The target is a GNAT family acetyltransferase from an unclassified Geomicrobium.

Target sequence: MKMTPIHNEDENEVITFLLASTWPFHRSVSSSDEEYRKVFQSFYMNRNNQAFWIENDAEKVGLLVIEDINDDIPFIDMRLAERFRGQGLGKQCLHWATDYIFQLPQKKYRIEGHTKVANIAMRKTFHACGYVKEGYFRDAWENSDGSLEDCLCYAFIRRDWGKDTPTPLPVDELPF

Starting antibody Fv, numbered sequentially along each chain: VH: EVQLQQSGPELVQPGASVKISCKTSGYTFTNYSMHWVKQSHGKSLEWIGGIFLLINFISYKQSFKDKATLTVDKSSSTAYMELNSLTSEDSAVYYCATTELDYWGQGTLVTVSA VL: DILLTQSPAILSVSPGERVSFSCRASQSVSNDLHWFQQRINGSPRLLIEYASYLASGIPSRFSGSGSGTDFTLTINSVESEDIADYYCQQDYTFPWTFGSGTKLEIK

Predicted starting complex, target first:
Amino acid sequence: MKMTPIHNEDENEVITFLLASTWPFHRSVSSSDEEYRKVFQSFYMNRNNQAFWIENDAEKVGLLVIEDINDDIPFIDMRLAERFRGQGLGKQCLHWATDYIFQLPQKKYRIEGHTKVANIAMRKTFHACGYVKEGYFRDAWENSDGSLEDCLCYAFIRRDWGKDTPTPLPVDELPF
Amino acid sequence: EVQLQQSGPELVQPGASVKISCKTSGYTFTNYSMHWVKQSHGKSLEWIGGIFLLINFISYKQSFKDKATLTVDKSSSTAYMELNSLTSEDSAVYYCATTELDYWGQGTLVTVSA
Amino acid sequence: DILLTQSPAILSVSPGERVSFSCRASQSVSNDLHWFQQRINGSPRLLIEYASYLASGIPSRFSGSGSGTDFTLTINSVESEDIADYYCQQDYTFPWTFGSGTKLEIK
Repeated sequence: MKMTPIHNEDENEVITFLLASTWPFHRSVSSSDEEYRKVFQSFYMNRNNQAFWIENDAEKVGLLVIEDINDDIPFIDMRLAERFRGQGLGKQCLHWATDYIFQLPQKKYRIEGHTKVANIAMRKTFHACGYVKEGYFRDAWENSDGSLEDCLCYAFIRRDWGKDTPTPLPVDELPF
Repeated sequence: EVQLQQSGPELVQPGASVKISCKTSGYTFTNYSMHWVKQSHGKSLEWIGGIFLLINFISYKQSFKDKATLTVDKSSSTAYMELNSLTSEDSAVYYCATTELDYWGQGTLVTVSA
Repeated sequence: DILLTQSPAILSVSPGERVSFSCRASQSVSNDLHWFQQRINGSPRLLIEYASYLASGIPSRFSGSGSGTDFTLTINSVESEDIADYYCQQDYTFPWTFGSGTKLEIK
């Protein structure tokens, strides 16, 4: 598995990739070329983000974006084309992204990822990579039709990096 | 199990170069950084630099920028440090260590004959 | 470069005594201060990471405290196997730096 940086000249290829699948669990989903061109500039080429092609066996299978890469707490956005889902590629990508972020010259201490409660595959991926479920956010995800869904926050802290077991959350030990 | 195996002791003449190897096993070599540390006899530890493979980044302590060159061979999971223009002040034990210095090699003694 | 000043240079104690090692940074390193043990003819060994967290396999008689500029390593009850040099190290910013070390001797 290889991650290849996305540059501005990749715009048409990225849009073609986005139009070729459905994305039930992601923000900024559209069926129009024009709207995806806006997303490409505002999200994939955003100066505070770093975007990559996810490549497997010389094939572009997905997109990885590290959001807020210049800030203290980066976020991970990851998507795989429909035919490549459910094959363990998400776990490999998330491991790579975690290792990449913690090796940046500007030291990071925490990584976050948000996903819909209904996104079982992504929740399993976070769990398998040692990310800890730290938050449940009611009505936190607005779909394109205006409906609201619950969202989960998973996080990985630097102190757990290279360790077998995540640091436990003491939430049950707090009175409120 | 993470293991770092360094090349054996070097006895060299002033002005020569030496290349120290650090062969790794038990982890995915290309996903992590490798660091080199100098320890002169009776003195403290001194960080020389680190090579961060995943981000294509190398950092050196300023005093070593013209002395040391860090490289890797990804196919053999081996890191290298080359020391050039050796003087008696370069006589030391040199260690390789993994990301955040949590695993260390056994050390390589370099003796520059004066 | 961040200077780490360790004191004292030598600690000489009897078995079972409590001993403390000091490390002072020339500027804040947040919690990015780590402690290493080096026995005679051995490689450095990570003891404490992030000022206060015991590394894997390290006995509970070791502990660390502090943040910012002032850090302490403590051995609650010294054992003969603790004869070693002890170093603090910061990786808050490049270049990474080590303290000058404190030698622990057992009477």

Every structure and outcome here is computed, and none has been confirmed by experiment.

Suppose only mutants that improve binding are worth keeping. Does changing heavy-chain glutamate 100 to aspartate and light-chain aspartate 32 to glutamate qualify?

Prediction: It doesn't; expected binding falls sharply. In the starting design, heavy-chain Glu100 forms a salt bridge with the target's Arg158 and rests against its Trp161. Light-chain Asp32 pairs with the target's Lys107 and hydrogen-bonds to its Tyr109. Both mutations preserve charge but alter reach, which may matter, though the mutant cannot be placed reliably enough to tell. The starting design remains the incumbent, the best so far.

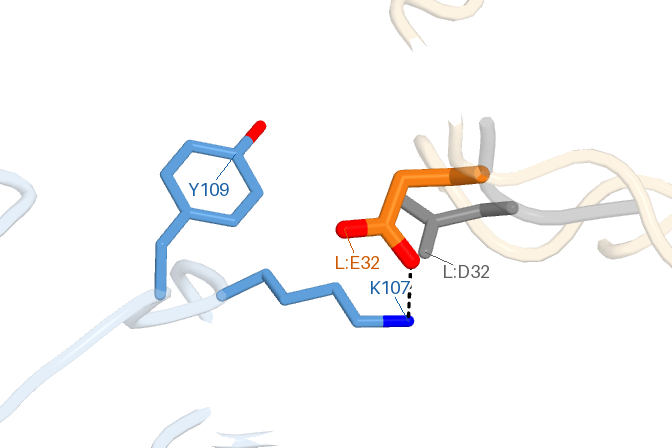
Light-chain aspartate 32 to glutamate beside target Lys107 and Tyr109, with the old side chain gray, the new one orange and the target blue. Each close-up shows one of several predicted models, with close polar atoms joined by dashes; the text follows the consensus of the predictions, so the two can differ.

Does changing heavy-chain asparagine 31 to serine and tyrosine 32 to histidine undermine what the incumbent does well?

Prediction: No, it builds on it, and both mutations carry forward. In this first heavy-chain loop, Ser31 keeps the backbone hydrogen bond to the target's Gln103 and takes over from Tyr32 in bonding to target Asp99. His32 still lies against target Trp161. Heavy-chain Ser33 loses its backbone bond to Gln103, but Thr30 and Leu53 gain their own, and Phe52 packs against it. The smaller pair may let the loops settle around that glutamine.

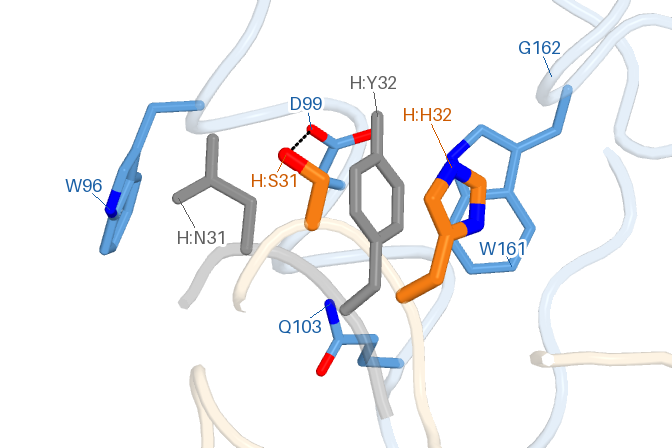
Heavy-chain asparagine 31 to serine and tyrosine 32 to histidine, with target Asp99, Gln103 and Trp161.

Does the mutant taking light-chain tyrosine 50 to glutamate and tyrosine 53 to phenylalanine bind less well than the incumbent?

Prediction: Yes, far less well. Tyr50, in the second light-chain loop, lies against the target's Arg158 and Arg159. Glutamate looks like a natural partner for them, yet it forms no salt bridge and touches only Arg159. Phe53 keeps its predecessor's contact with Arg159, while light-chain Asp91 loses its backbone bond to target Lys107. These arginines may prefer a broad ring at position 50.

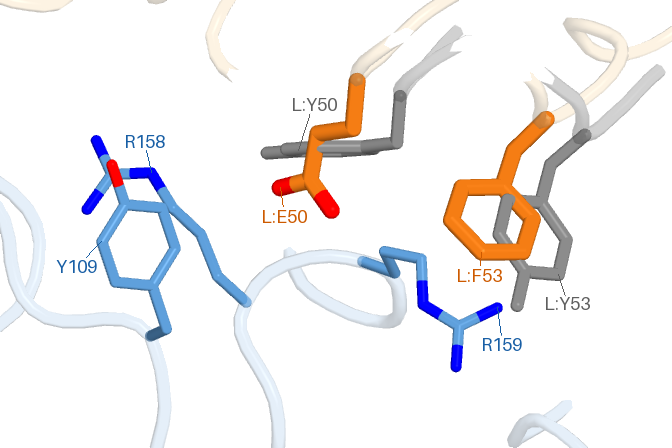
Light-chain tyrosine 50 to glutamate and tyrosine 53 to phenylalanine, with target Arg158 and Arg159.

Is heavy-chain aspartate 102 to arginine an improvement?

Prediction: Yes, and it joins the incumbent. Asp102, in the third heavy-chain loop, has no lasting contact with the target. Arginine reaches across to hydrogen-bond with the backbone of target Gly162 and pack against Lys163. That brings like charges close, but the added reach seems to outweigh any repulsion.

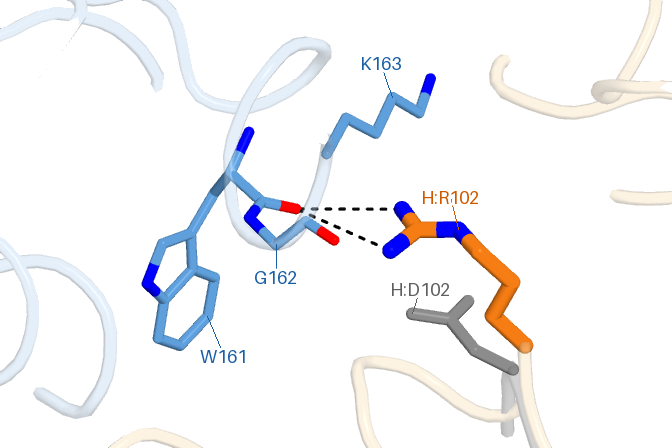
Heavy-chain aspartate 102 to arginine, with target Trp161, Gly162 and Lys163.

Does heavy-chain phenylalanine 52 to serine make the antibody stickier?

Prediction: No, less sticky, so Phe52 stays. Serine replaces the ring's packing against target Gln103 with a hydrogen bond. However, heavy-chain Leu53 and Leu54 lose their backbone bonds to that glutamine, and His32 leaves target Trp161. The ring probably helps hold the second heavy-chain loop in position.

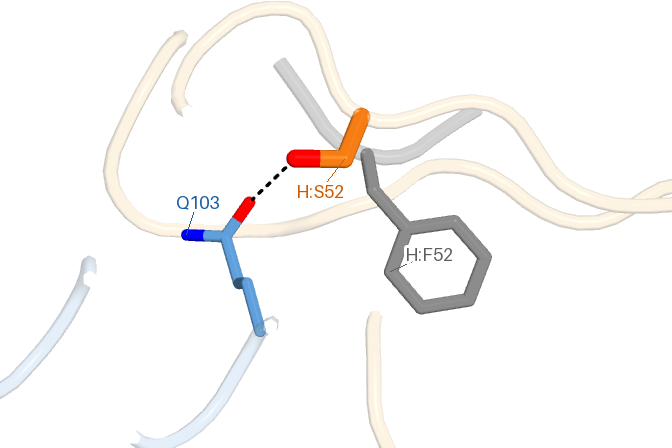
Heavy-chain phenylalanine 52 to serine beside target Gln103.

If heavy-chain serine 33 became proline, would the complex be more or less stable?

Prediction: More stable, and Pro33 is kept. Serine only grazes the target's Gln103, whereas proline packs against it. Proline also restricts the backbone, which may steady the first loop. Light-chain Asp32 loses some packing against target Lys107, apparently an affordable cost.

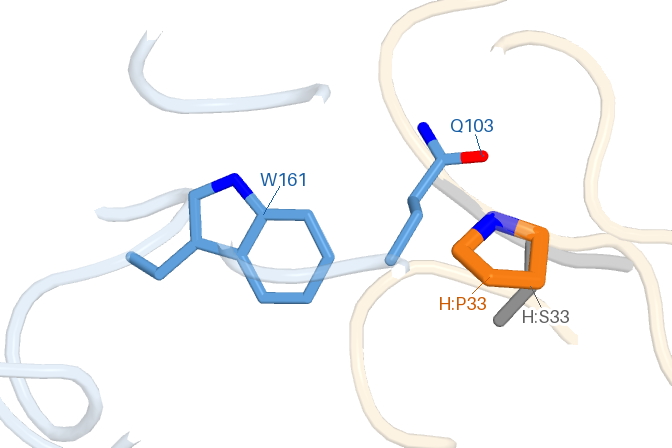
Heavy-chain serine 33 to proline, with target Gln103 and Trp161.

If only gains in binding count, does heavy-chain phenylalanine 52 to tyrosine make the cut?

Prediction: It doesn't; modelled binding is flat, and the incumbent stands. Either ring packs against target Gln103, and the added hydroxyl finds no partner on the target.

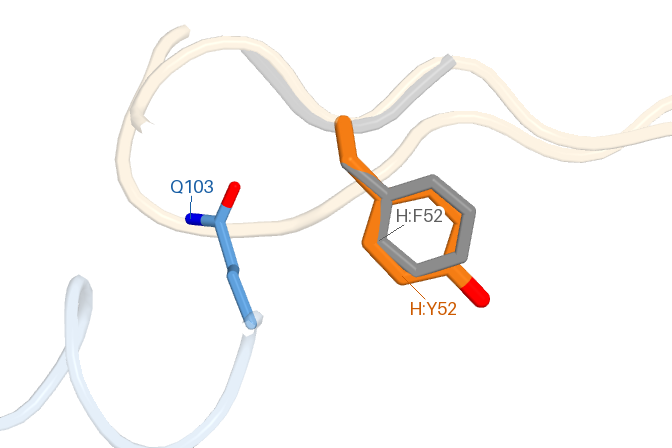
Heavy-chain phenylalanine 52 to tyrosine beside target Gln103.

Does pairing heavy-chain phenylalanine 52 to tyrosine with isoleucine 55 to threonine undercut the incumbent?

Prediction: No, it improves on it, and both mutations carry forward. Tyr52 packs as before. Ile55 touches the target's Tyr100, Gln103, Leu104 and Pro105; threonine gives up Pro105 but adds a hydrogen bond to the Gln103 backbone. Since Tyr52 alone is neutral, the gain probably comes from threonine, which offers a hydroxyl on a similarly branched side chain.

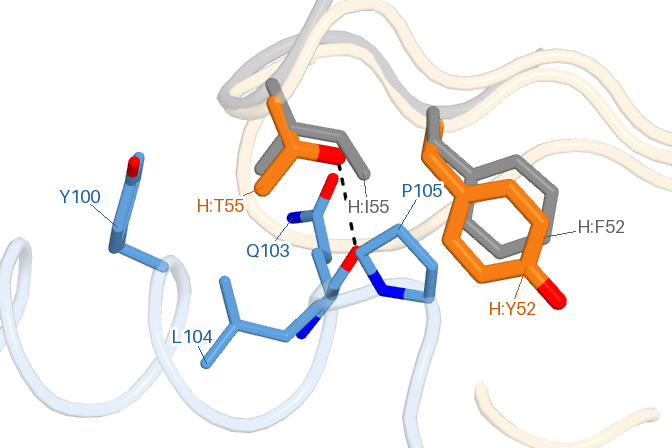
Heavy-chain isoleucine 55 to threonine and phenylalanine 52 to tyrosine, with target Tyr100, Gln103, Leu104 and Pro105.

Is binding weaker with heavy-chain threonine 55 to leucine and light-chain tyrosine 53 to isoleucine?

Prediction: Yes, weaker, and neither is kept. Leu55 packs against the same target residues as threonine but cannot supply the hydrogen bond to Gln103. Light-chain Ile53 only brushes target Arg159, where tyrosine rested against it. Either loss could contribute, though the first fits the apparent value of a hydroxyl at position 55.

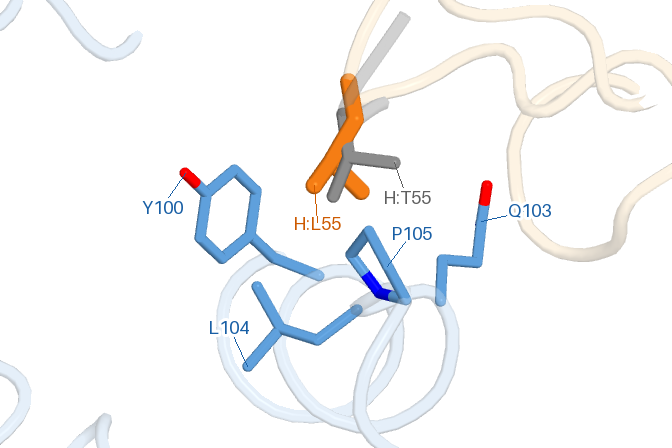
Heavy-chain threonine 55 to leucine, with target Tyr100, Gln103 and Leu104.

Does the mutant with heavy-chain tyrosine 52 to threonine and leucine 54 to tryptophan represent an improvement?

Prediction: No, a large regression. Thr52 hardly reaches target Gln103. Leu54 fits against the target's helical Trp96, Asp99, Tyr100 and Gln103, but tryptophan retains only Trp96 and Tyr100. The backbone bonds from heavy-chain positions 53 and 54 to Gln103 vanish, as they do with Ser52. Losing the ring and crowding the helix are both plausible causes.

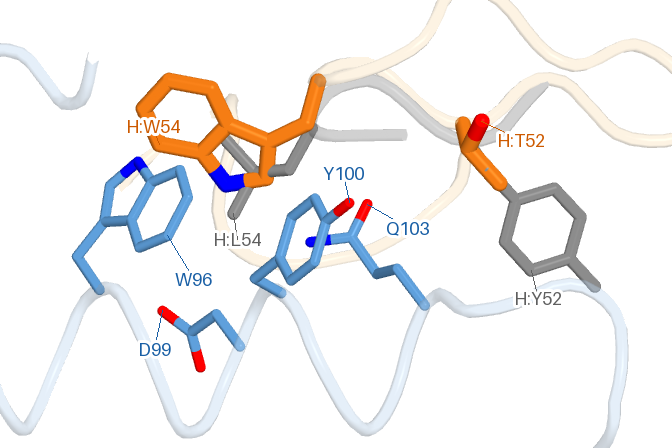
Heavy-chain tyrosine 52 to threonine and leucine 54 to tryptophan, with target Trp96, Asp99, Tyr100 and Gln103.

Does light-chain tyrosine 53 to glycine make the antibody stickier?

Prediction: No, about equally sticky, so tyrosine stays. Glycine abandons the contact with target Arg159 at no apparent cost. This ring seems dispensable, which shifts suspicion in the earlier paired mutants toward light-chain Glu50 and heavy-chain Leu55.

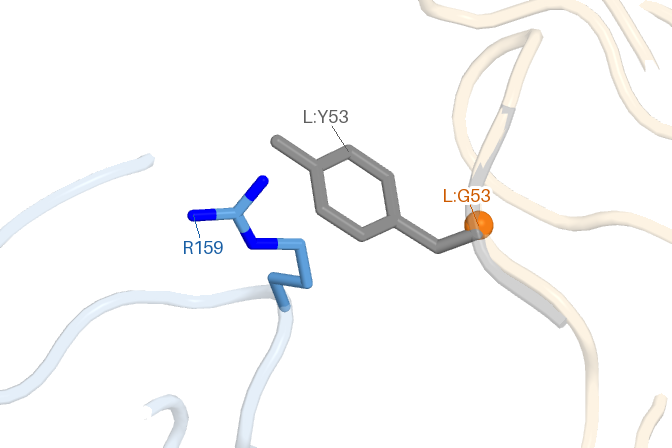
Light-chain tyrosine 53 to glycine beside target Arg159.

With heavy-chain leucine 53 to valine and light-chain glutamate 49 to tyrosine, would the complex be more or less stable?

Prediction: About equally stable, and the incumbent holds. Val53 preserves the bond to target Gln103, which uses the antibody's backbone. In the light-chain framework, Tyr49 trades a salt bridge with target Lys163 for packing against Lys163 and Arg159. Light-chain Tyr53 gains a hydrogen bond to Arg159, while heavy-chain Arg102 loses one to the target backbone, by now at Trp161. These exchanges may simply cancel.

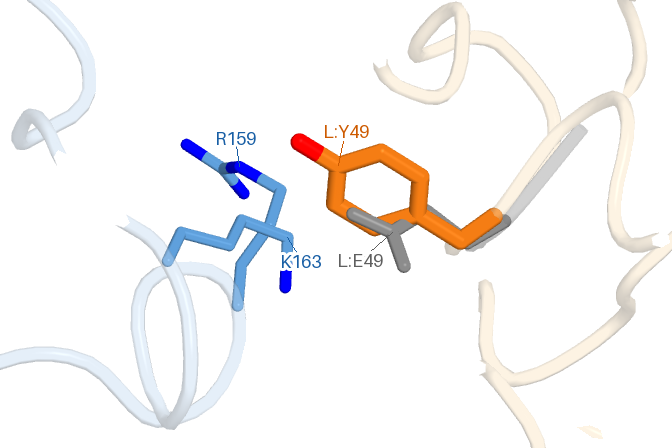
Light-chain glutamate 49 to tyrosine, with target Arg159 and Lys163.

On a budget that covers only better binders, does heavy-chain histidine 32 to leucine plus arginine 102 to tyrosine qualify?

Prediction: It doesn't; expected binding goes down. Leu32 still touches target Trp161. Tyr102 keeps the packing against target Lys163 and removes the like-charge pairing, but loses the hydrogen bond to the Trp161 backbone. That loss may matter, although leucine could also be a poorer substitute for histidine than its contacts suggest.

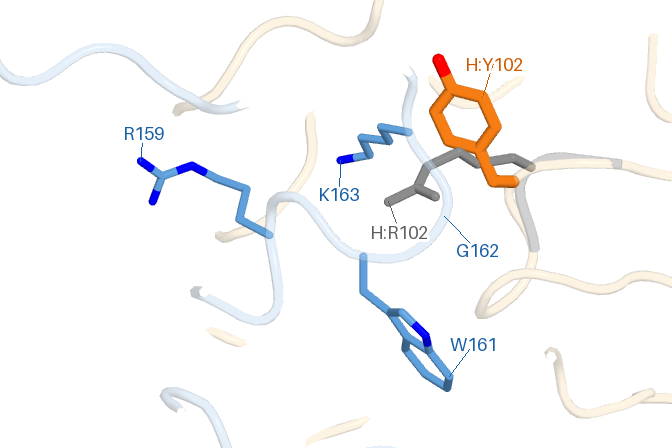
Heavy-chain arginine 102 to tyrosine, with target Trp161, Gly162 and Lys163.

Does heavy-chain histidine 32 to proline undermine the incumbent's hold on the target?

Prediction: Yes, severely. Proline leaves target Trp161 and only skims Gln103. Heavy-chain Thr30 and Leu53 lose their backbone bonds to Gln103, and Ser31 loses its bond to target Asp99; new contacts elsewhere fail to compensate. A proline directly before Pro33 probably forces the loop out of shape.

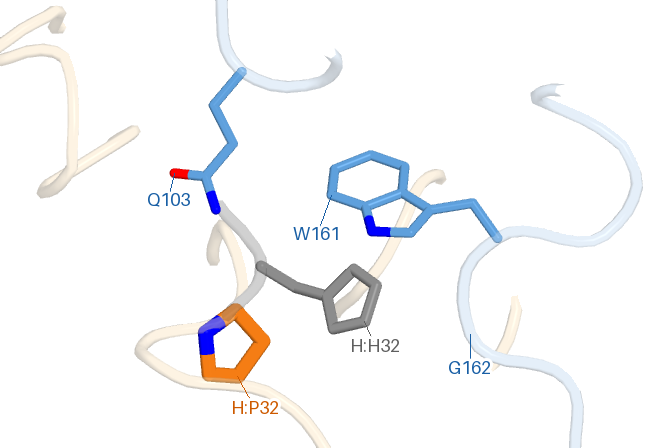
Heavy-chain histidine 32 to proline, with target Gln103 and Trp161.

Does the heavy-chain threonine 30 to isoleucine mutant bind less well than the incumbent?

Prediction: No, about as well, and threonine stays. Both residues bond to target Gln103 through their own backbone, which likely explains why the side chain makes little difference.

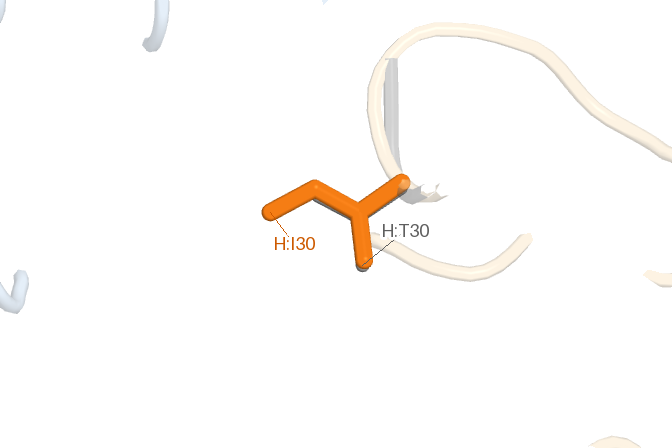
Heavy-chain threonine 30 to isoleucine, with no target residue near enough to be drawn.

The best design overall carries heavy-chain Ser31, His32, Pro33, Tyr52, Thr55 and Arg102, with the light chain unchanged. Its interface is modelled with confidence, and it is predicted to bind far better than the starting antibody.

Final sequence: VH: EVQLQQSGPELVQPGASVKISCKTSGYTFTSHPMHWVKQSHGKSLEWIGGIYLLTNFISYKQSFKDKATLTVDKSSSTAYMELNSLTSEDSAVYYCATTELRYWGQGTLVTVSA VL: DILLTQSPAILSVSPGERVSFSCRASQSVSNDLHWFQQRINGSPRLLIEYASYLASGIPSRFSGSGSGTDFTLTINSVESEDIADYYCQQDYTFPWTFGSGTKLEIK

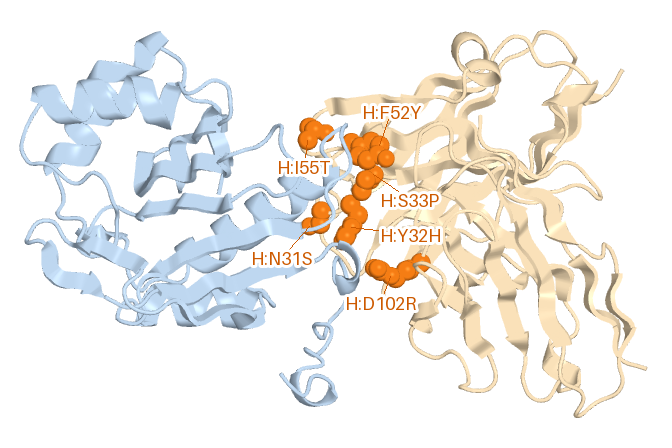
The final complex, with the target pale blue, the antibody pale orange and the side chains that differ from the start as orange spheres.

The predictions favor a binder that surrounds the target's Gln103, using backbone hydrogen bonds from heavy-chain positions 30, 31, 53 and 54. They favor supporting these with proline at 33, an aromatic ring at 52 and threonine's hydroxyl at 55. The best design also sets heavy-chain Leu54 against the helix, Ser31 at target Asp99 and His32 at target Trp161, while a long arginine at 102 reaches the target's loop from Trp161 to Lys163.

For the target's basic residues, the predictions favor leaving heavy-chain Glu100 at Arg158, light-chain Asp32 and Asp91 at Lys107, and light-chain Tyr50 at Arg159. Heavy-chain positions 30 and 53 and light-chain positions 49 and 53 look more forgiving. Avoid a small side chain at heavy-chain 52 and proline at heavy-chain 32. Evidence from paired mutations also argues against tryptophan at heavy-chain 54, glutamate at light-chain 50, and resizing the acids at heavy-chain 100 and light-chain 32.